The target is a DUF2849 domain-containing protein from Acetobacteraceae.

Target sequence: MKRAIRIGAGEALVLTANRLLDGHIVWRDASGAWQRSIAHAAILAPENYESALENAIQSAQKDGVVGIYEVVVRPAKVAEPVSVRERIRAFGPTVHPQFATELDA

Starting nanobody, numbered sequentially along the chain: QVQLQESGGGLVQAGGSLRLSCTYSGQTSSIDVLGWFRQAPGKERETVATIMWKDGITQYADAVKGRFTISRDNAKDTVYLEMNSLKPEDTAVYYCASARFTAYGMEITNWGQGTQVTVSS

Structure prediction before any mutation:
Amino acid sequence: MKRAIRIGAGEALVLTANRLLDGHIVWRDASGAWQRSIAHAAILAPENYESALENAIQSAQKDGVVGIYEVVVRPAKVAEPVSVRERIRAFGPTVHPQFATELDA
Amino acid sequence: QVQLQESGGGLVQAGGSLRLSCTYSGQTSSIDVLGWFRQAPGKERETVATIMWKDGITQYADAVKGRFTISRDNAKDTVYLEMNSLKPEDTAVYYCASARFTAYGMEITNWGQGTQVTVSS
């Protein structure tokens, strides 16, 4: 059993991993497929995300992904990770609006 | 920095066996994945097998499942690729590599120099 992750009021989770063959960051959708965009990620409730996480881990070899873990997000049209590291993973440096999305730099 | 050195390549008859070794050294705290990759002439490099540093979970390309085994010996700082039932299609330069997970994805942190495996029919 994984230690409890800190999840704030109104926050939810998505699952992420890395593709084995090319190292690209991927996000698990509701059908259990791995998508390049967090926009397709299934939004998981804090009280019951653990079964989805376990299912993803058991499917990892078939799916060709490694390093599966949960990411805390604020639910929105596109889920917004709460940490900077995960926002970079989701939106990438090529979108570099860490400054534009968060700061309108 | 992680340093990687492969050995054990060579010429082998189809159906034969070969064991590759990759000794790793340096700052191993940055390793999340160790793996074997291969590149045949005129083809793109492809993943052969990987082993997760922390829990030892292994994964294999479909083409080698049941024939190849990746393993790690922590006492010798070495990862192995045991190759059985070799086919001419397995002919390639085999590379050992280390990788880690970052905010930008999984990134190869170093490559070995490569070792040639040639399978003759």

Nothing is measured in the lab: every structure and every effect is a computed prediction.

The first mutant makes two edits in the binder's CDR3, Tyr104Trp and Gly105Asp. Tyr104 rests on target Ile88 and Pro93, while Gly105 grazes target Asn18, Gly23, Ile25 and Arg89. The call for this pair is that predicted binding is sharply down, so the starting design remains the reference, the best design so far. No reliable pose emerges. Either the larger ring or a charged side chain in place of glycine could be at fault.

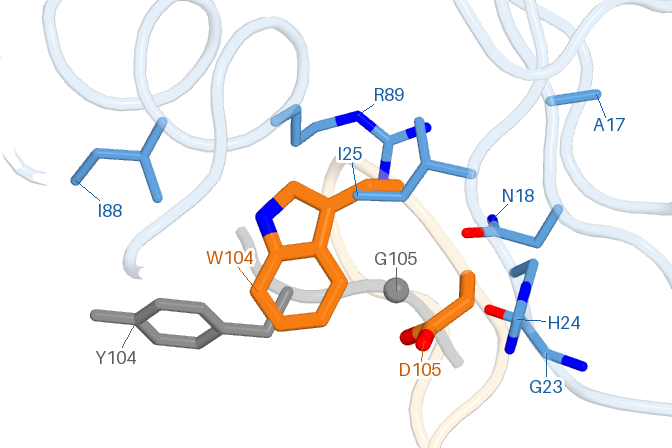
Tyr104Trp and Gly105Asp are laid onto the reference pose, with old side chains gray, new ones orange and target residues, including Asn18, Ile88 and Arg89, blue. The close-ups each come from a single predicted structure, whose polar contacts are dashed; a bond that most other predictions lack is treated as absent in the text.

Next, Thr58Lys in CDR2 accompanies Gly105Leu. Thr58 has no lasting target contact, and Gly105 has only its light ones. For these edits, predicted binding is much lower. The mutant cannot be placed with confidence. Since the glycine is the one touching the target, crowding by leucine is the likelier cause.

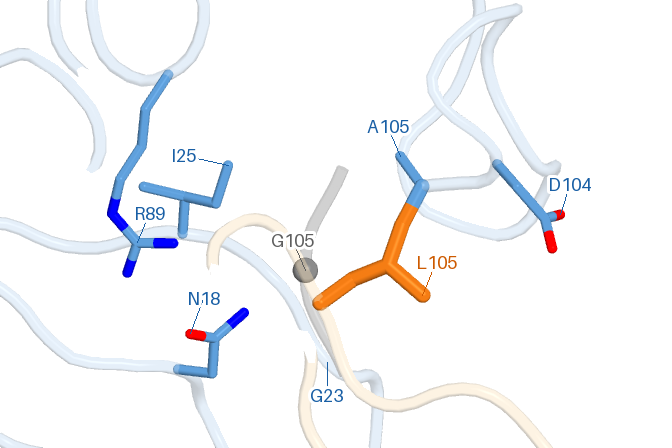
Gly105Leu is shown with target Asn18, Gly23, Ile25 and Arg89.

Tyr104Arg with Gly105Ala replaces the ring lying on target Ile88 and Pro93 and adds a methyl group next door. Per the model, binding moves far downward from the reference. The pose is uncertain. Arginine may suit that nonpolar patch poorly, but its effect cannot be separated from alanine's.

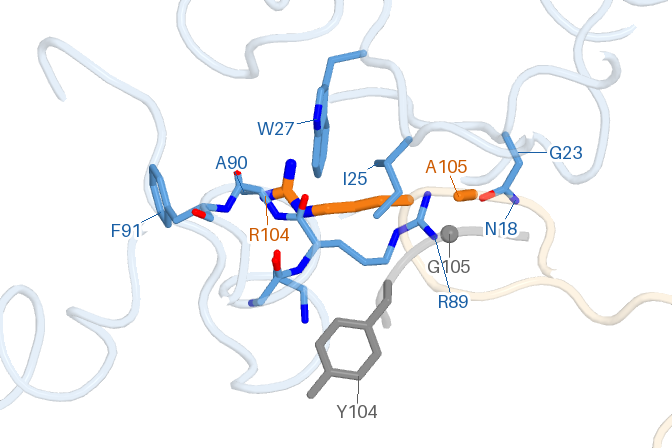
Tyr104Arg and Gly105Ala are laid onto the reference pose near target Ile25, Ile88 and Arg89.

Ala103Gly with Gly105Ala removes the binder methyl that touches target Ile88 and adds one two residues along. Here the call is that predicted binding is steeply down. There is no dependable pose to inspect. These are small changes, which suggests that the loop needs a close fit or a particular backbone shape.

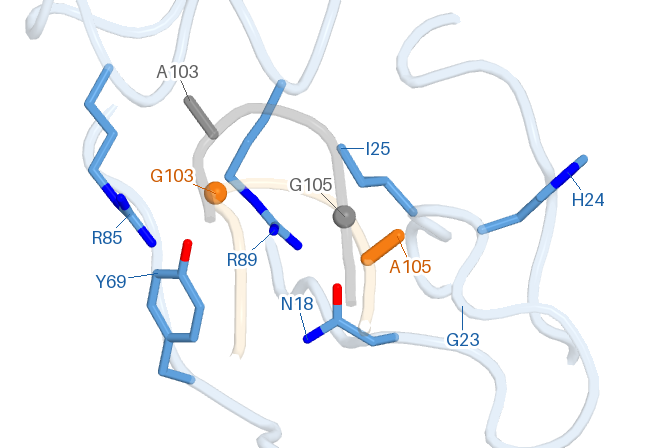
Ala103Gly and Gly105Ala are laid onto the reference pose near target Asn18, Gly23, Arg85 and Arg89.

Tyr104Phe takes the hydroxyl off the ring against target Ile88 and Pro93, while Gly105Arg puts a long cation where glycine skims the target. For this pair, expected binding is far lower. No convincing complex forms in the model. Phenylalanine is a conservative change, so suspicion falls on the loss of Gly105, which every mutant so far shares.

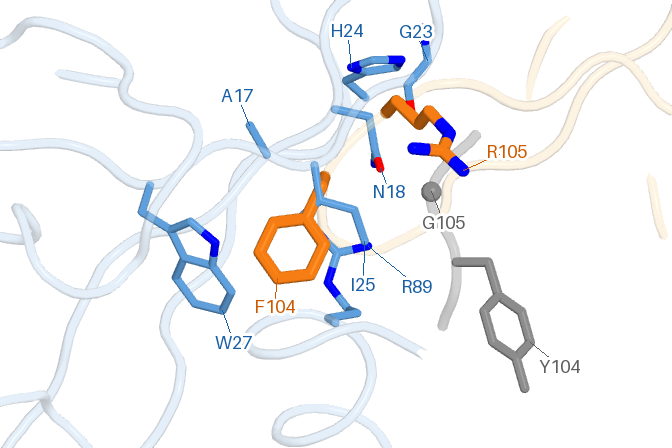
Tyr104Phe and Gly105Arg are laid onto the reference pose near target Asn18, Ile25 and Arg89.

Ile57Leu in CDR2 and Ile108Phe in CDR3 change two binder residues with no consistent target contact. Modelled binding moves upward, and this mutant becomes the reference, carrying both edits forward. Leu57 brushes the target's own Ile57, Phe108 brushes target Leu20, and binder Met106 gains packing against target Val66. A little more nonpolar contact at the margins may help seat the loops, though neither edit can be credited alone.

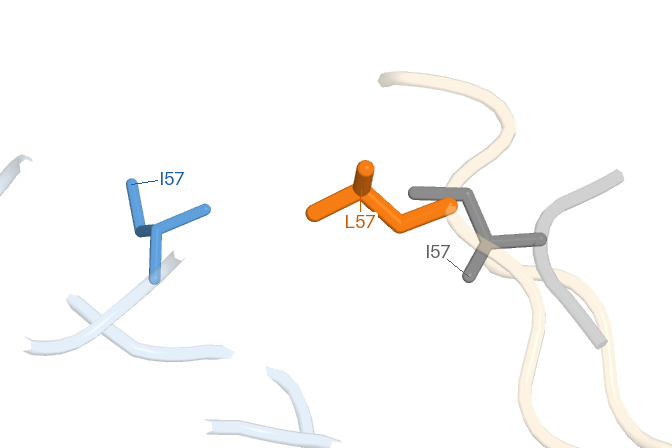
The binder's Ile57Leu is shown beside the target's Ile57.

Thr58Gly and Gln59Asn shorten neighbouring CDR2 residues. Thr58 just reaches target Gln61, whereas Gln59 lies against target Leu20 and Gln61 and hydrogen-bonds to the backbone of target Val65. The prediction for the pair is that binding is far down. No trustworthy pose results. Asparagine may be too short to keep glutamine's contacts, and glycine may loosen the backbone.

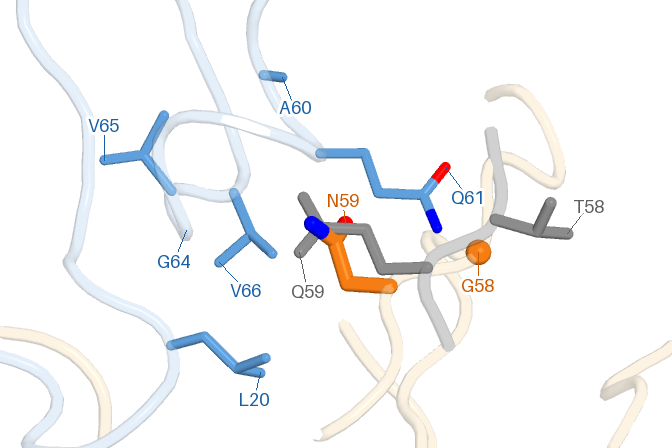
Thr58Gly and Gln59Asn are shown with target Leu20, Gln61 and Val65.

Met106Leu is a single edit in CDR3. The methionine nestles among target Asn18, Leu20, Gly23 and Val66, with a backbone-to-backbone hydrogen bond to Gly23. For Met106Leu, predicted binding is lower. Leucine keeps that bond and the packing on Asn18 and Gly23, but loses Leu20 and Val66. Binder Gln59 also leaves target Leu20, and binder Thr102 loses its backbone hydrogen bond to target Arg89. The branched side chain probably cannot span the surface that the longer, flexible methionine covers.

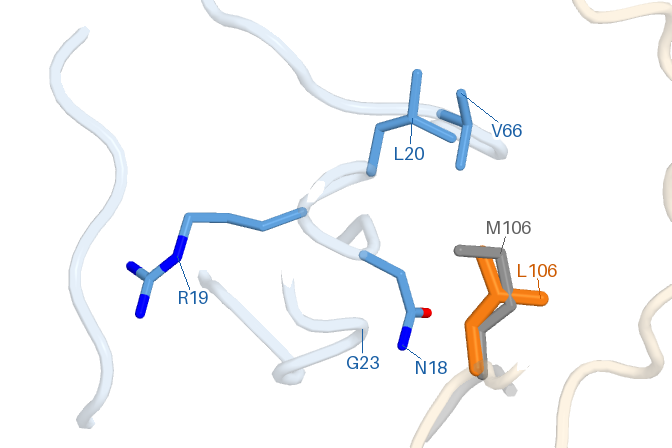
Met106Leu is shown with target Asn18, Leu20, Gly23 and Val66.

Phe101Trp with Met106Asn changes that same methionine and a CDR3 ring that sits on target Asn18, Val66 and Gly67. Per the model, binding moves steeply downward. The binder finds no clear placement. Both original residues cover target Asn18 and Val66, so enlarging one while making the other short and polar may spoil a shared patch.

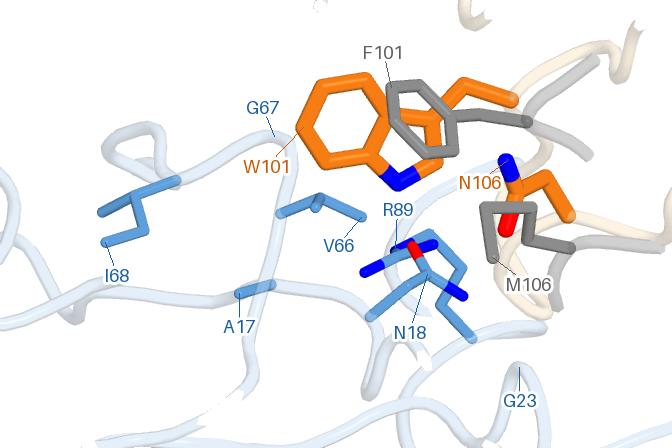
Phe101Trp and Met106Asn are laid onto the reference pose near target Asn18, Gly23, Val66 and Gly67.

Phe101Met and Tyr104Lys replace two CDR3 rings, the first on target Asn18, Val66 and Gly67, the second on target Ile88 and Pro93. The call is that computed binding is heavily down. With no credible pose, the new contacts are unknown. Flexible chains, one of them charged, may be poor substitutes for flat aromatic surfaces.

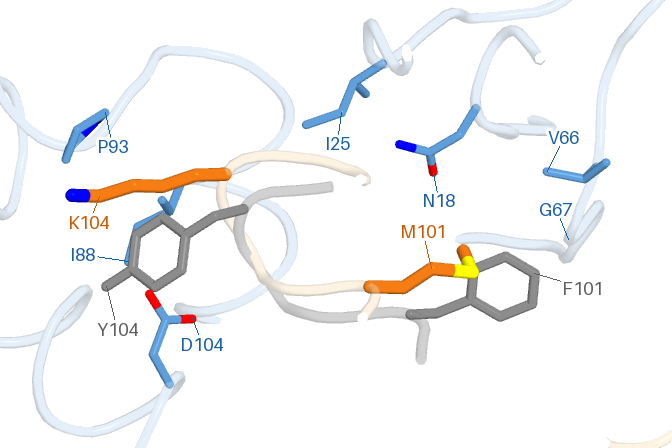
Phe101Met and Tyr104Lys are shown with target Asn18, Val66, Ile88 and Pro93.

Back in CDR2, Met52Val comes with Thr58Asn. Met52 leans on target Gly67, and Thr58 lightly touches target Gln61. For these edits, predicted binding is lower. Val52 meets target Val66, and Asn58 hydrogen-bonds to target Gln61 through both backbone and side chain. Binder Val33 gains packing on target Leu20, while binder Thr47 and Thr50 bond to the target backbone at Leu21 and Leu20. However, binder Gln59 loses target Gln61 and Val65, and binder Met106 loses target Val66. This mixed exchange does not clearly explain the decline.

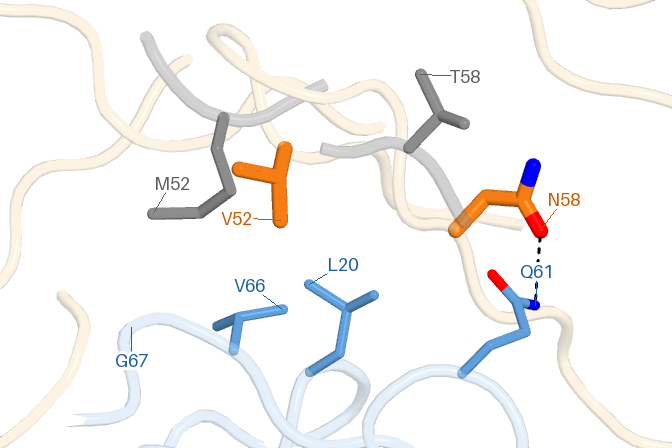
Met52Val and Thr58Asn are shown with target Leu20, Gln61, Val66 and Gly67.

Met52Ala trims the same side chain from target Gly67, and Glu107Pro replaces a CDR3 residue with no stable target contact. Modelled binding moves strongly upward, and both edits enter the reference. Ala52 only skims target Leu20 and Val66, and Pro107 has no regular partner. Binder Val33 now packs against target Leu20, binder Thr47 against target Leu21, and binder Thr50 bonds to the Leu20 backbone. Binder Gln59 gives up target Gln61 and Val65, and binder Thr102 its bond to target Arg89. Alanine may let the surfaces settle together, or proline may stiffen CDR3. Similar shifts appear in the previous mutant, so contacts alone do not account for the gain.

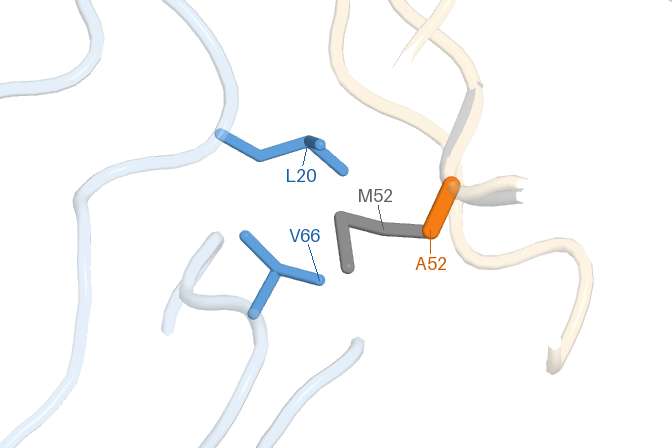
Met52Ala is shown with target Leu20 and Val66, the earlier binder laid onto the new pose.

Gln59Leu is paired with Phe101Tyr. In the reference, Gln59 now lies on target Leu20 and Leu21, and Phe101 on target Asn18, Val66 and Gly67. The call here is that predicted binding is sharply down. Leu59 touches target Leu20, Gln61, Gly64, Val65 and Val66, but Tyr101 retains only Gly67. Binder Thr50 and Thr58 lose hydrogen bonds to target Leu20 and Gln61, although binder Thr102 regains its bond to target Arg89. The added hydroxyl may displace the ring, or leucine may pull CDR2 out of position.

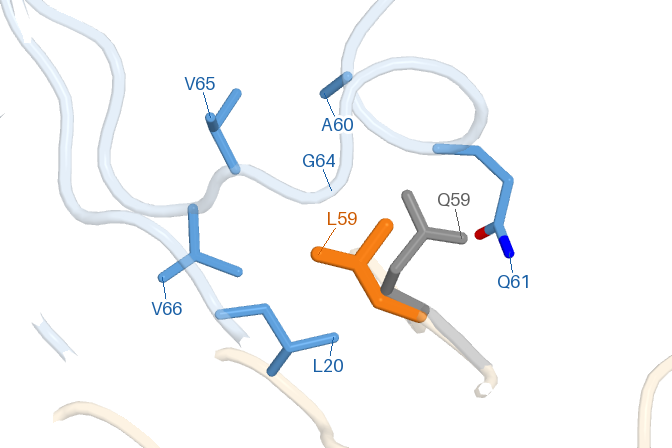
Gln59Leu is shown with target Leu20, Gln61 and Val66, the earlier binder laid onto the new pose.

Thr50Asp and Leu57Tyr both fall in CDR2. Thr50 touches target Leu20 and bonds to its backbone, while Leu57 now rests on target Ala60 and Gln61. For this mutant, expected binding is much lower. Both new residues keep the packing partners, but Asp50 lacks the hydrogen bond, and binder Met106 loses its backbone bond with target Gly23. A carboxylate against a leucine is plausibly costly, though the bulkier tyrosine may contribute.

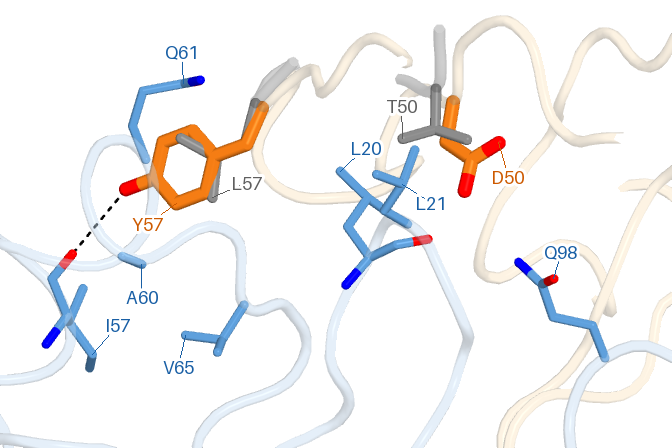
Thr50Asp and Leu57Tyr are shown with target Leu20, Leu21, Ala60 and Gln61.

Leu57Gln and Gln59Leu swap the leucine on target Ala60 and Gln61 with the glutamine on target Leu20 and Leu21. Per the model, binding moves far below the reference. Gln57 makes only glancing contacts, Leu59 holds Leu20 alone, and binder Thr50 loses its bond to the Leu20 backbone. Weaker packing at position 57 may matter. Both mutants with Leu59 lose that Thr50 bond, which also casts doubt on leucine there.

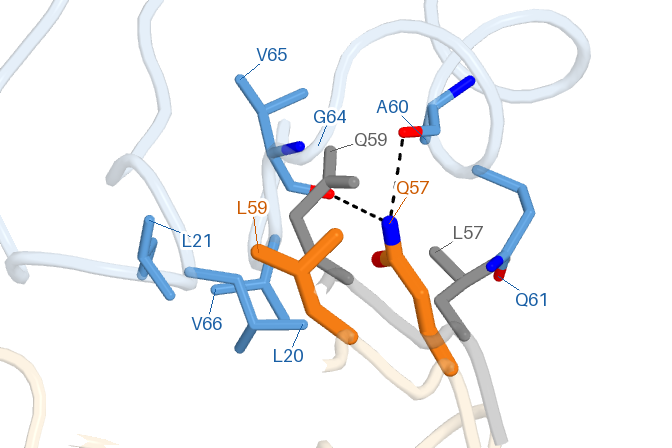
Leu57Gln and Gln59Leu are shown with target Leu20, Leu21, Ala60 and Gln61.

Gln59Tyr comes with Thr102Asp in CDR3. Gln59 contacts target Leu20 and Leu21, and Thr102 sits at the edge of target Arg85 and Arg89. The prediction is that binding is steeply down. Tyr59 keeps both leucines, and Asp102 still only grazes the arginines despite its opposite charge. Binder Thr47 and Thr50 lose their packing on target Leu21 and Leu20, which may reflect a less snug fit.

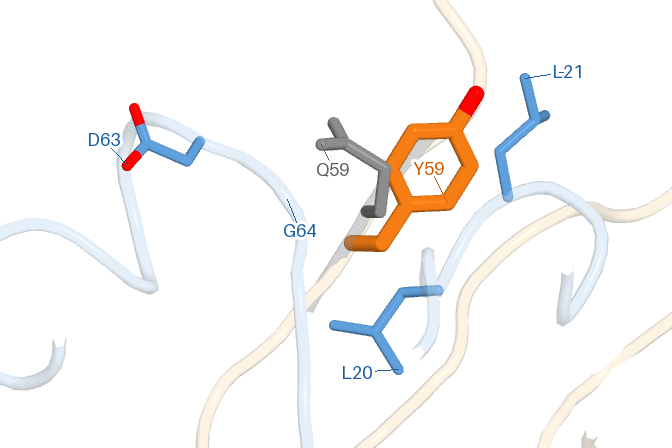
Gln59Tyr, from the double mutant, is shown with target Leu20, Leu21, Asp63 and Gly64.

Gln59Tyr now appears alone, again replacing the glutamine on target Leu20 and Leu21. For this edit, predicted binding is higher, and the mutant becomes the reference. Tyr59 covers the same leucines, binder Thr58 gains a hydrogen bond to target Gln61, and binder Met106 trades target Leu20 for Val66. An aromatic face probably suits the leucine pair better than an amide does. The comparison also assigns the previous drop to Thr102Asp, perhaps because aspartate sheds water without gaining a firm salt bridge.

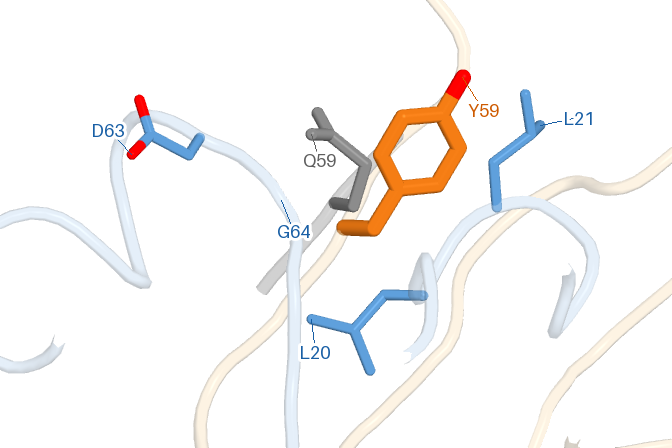
Gln59Tyr is shown with target Leu20, Leu21, Asp63 and Gly64.

Gly105Arg, on its own, replaces the CDR3 glycine that lightly touches target Asn18, Gly23 and Ile25. Modelled binding moves far downward, and the reference stands. No reliable pose remains. This edit is sufficient for the loss, and the earlier mutants with alanine, aspartate and leucine fit the same reading: the site probably lacks room for a side chain or needs a backbone turn that favours glycine.

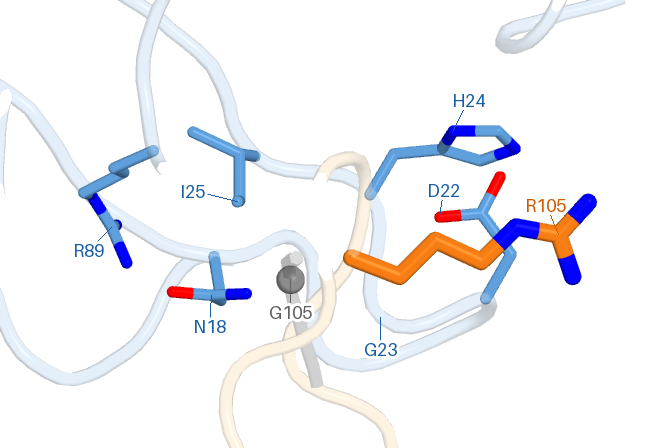
Gly105Arg is shown with target Asn18, Gly23, Ile25 and Arg89.

The best design overall carries Met52Ala, Ile57Leu, Gln59Tyr, Glu107Pro and Ile108Phe. It is predicted to bind far better than the start, with a confidently modelled interface.

Final sequence: QVQLQESGGGLVQAGGSLRLSCTYSGQTSSIDVLGWFRQAPGKERETVATIAWKDGLTYYADAVKGRFTISRDNAKDTVYLEMNSLKPEDTAVYYCASARFTAYGMPFTNWGQGTQVTVSS

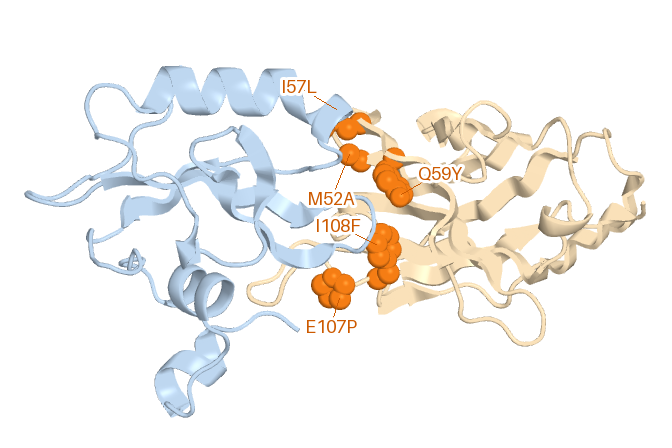
The final complex has the target in pale blue, the binder in pale orange and the side chains that differ from the start as orange spheres.

The predictions favour a binder that surrounds target Leu20 and Leu21 with uncharged side chains. Binder Val33 and an aromatic Tyr59 supply packing, while framework Thr47 and CDR2 Thr50 hydrogen-bond to the target backbone. Nearby, the binder's nonpolar Leu57 rests on target Ala60 and Gln61, and its Thr58 bonds to Gln61.

In CDR3, they favour keeping the original core: Phe101 on target Asn18 and Val66, small Ala103 on target Ile88, aromatic Tyr104 on target Ile88 and Pro93, and glycine at 105. Flexible Met106 spans target Asn18, Gly23 and Val66 and pairs its backbone with Gly23. Binder Ala52 with Pro107, and Leu57 with Phe108, are favoured as pairs, with their individual shares unresolved.

The clearest things to avoid, by these predictions, are a side chain at binder position 105, aspartate at 102 and leucine at 106. Replacing Phe101 or Tyr104, putting aspartate at 50 or putting leucine at 59 also looks unfavourable, though that evidence comes only from combined edits.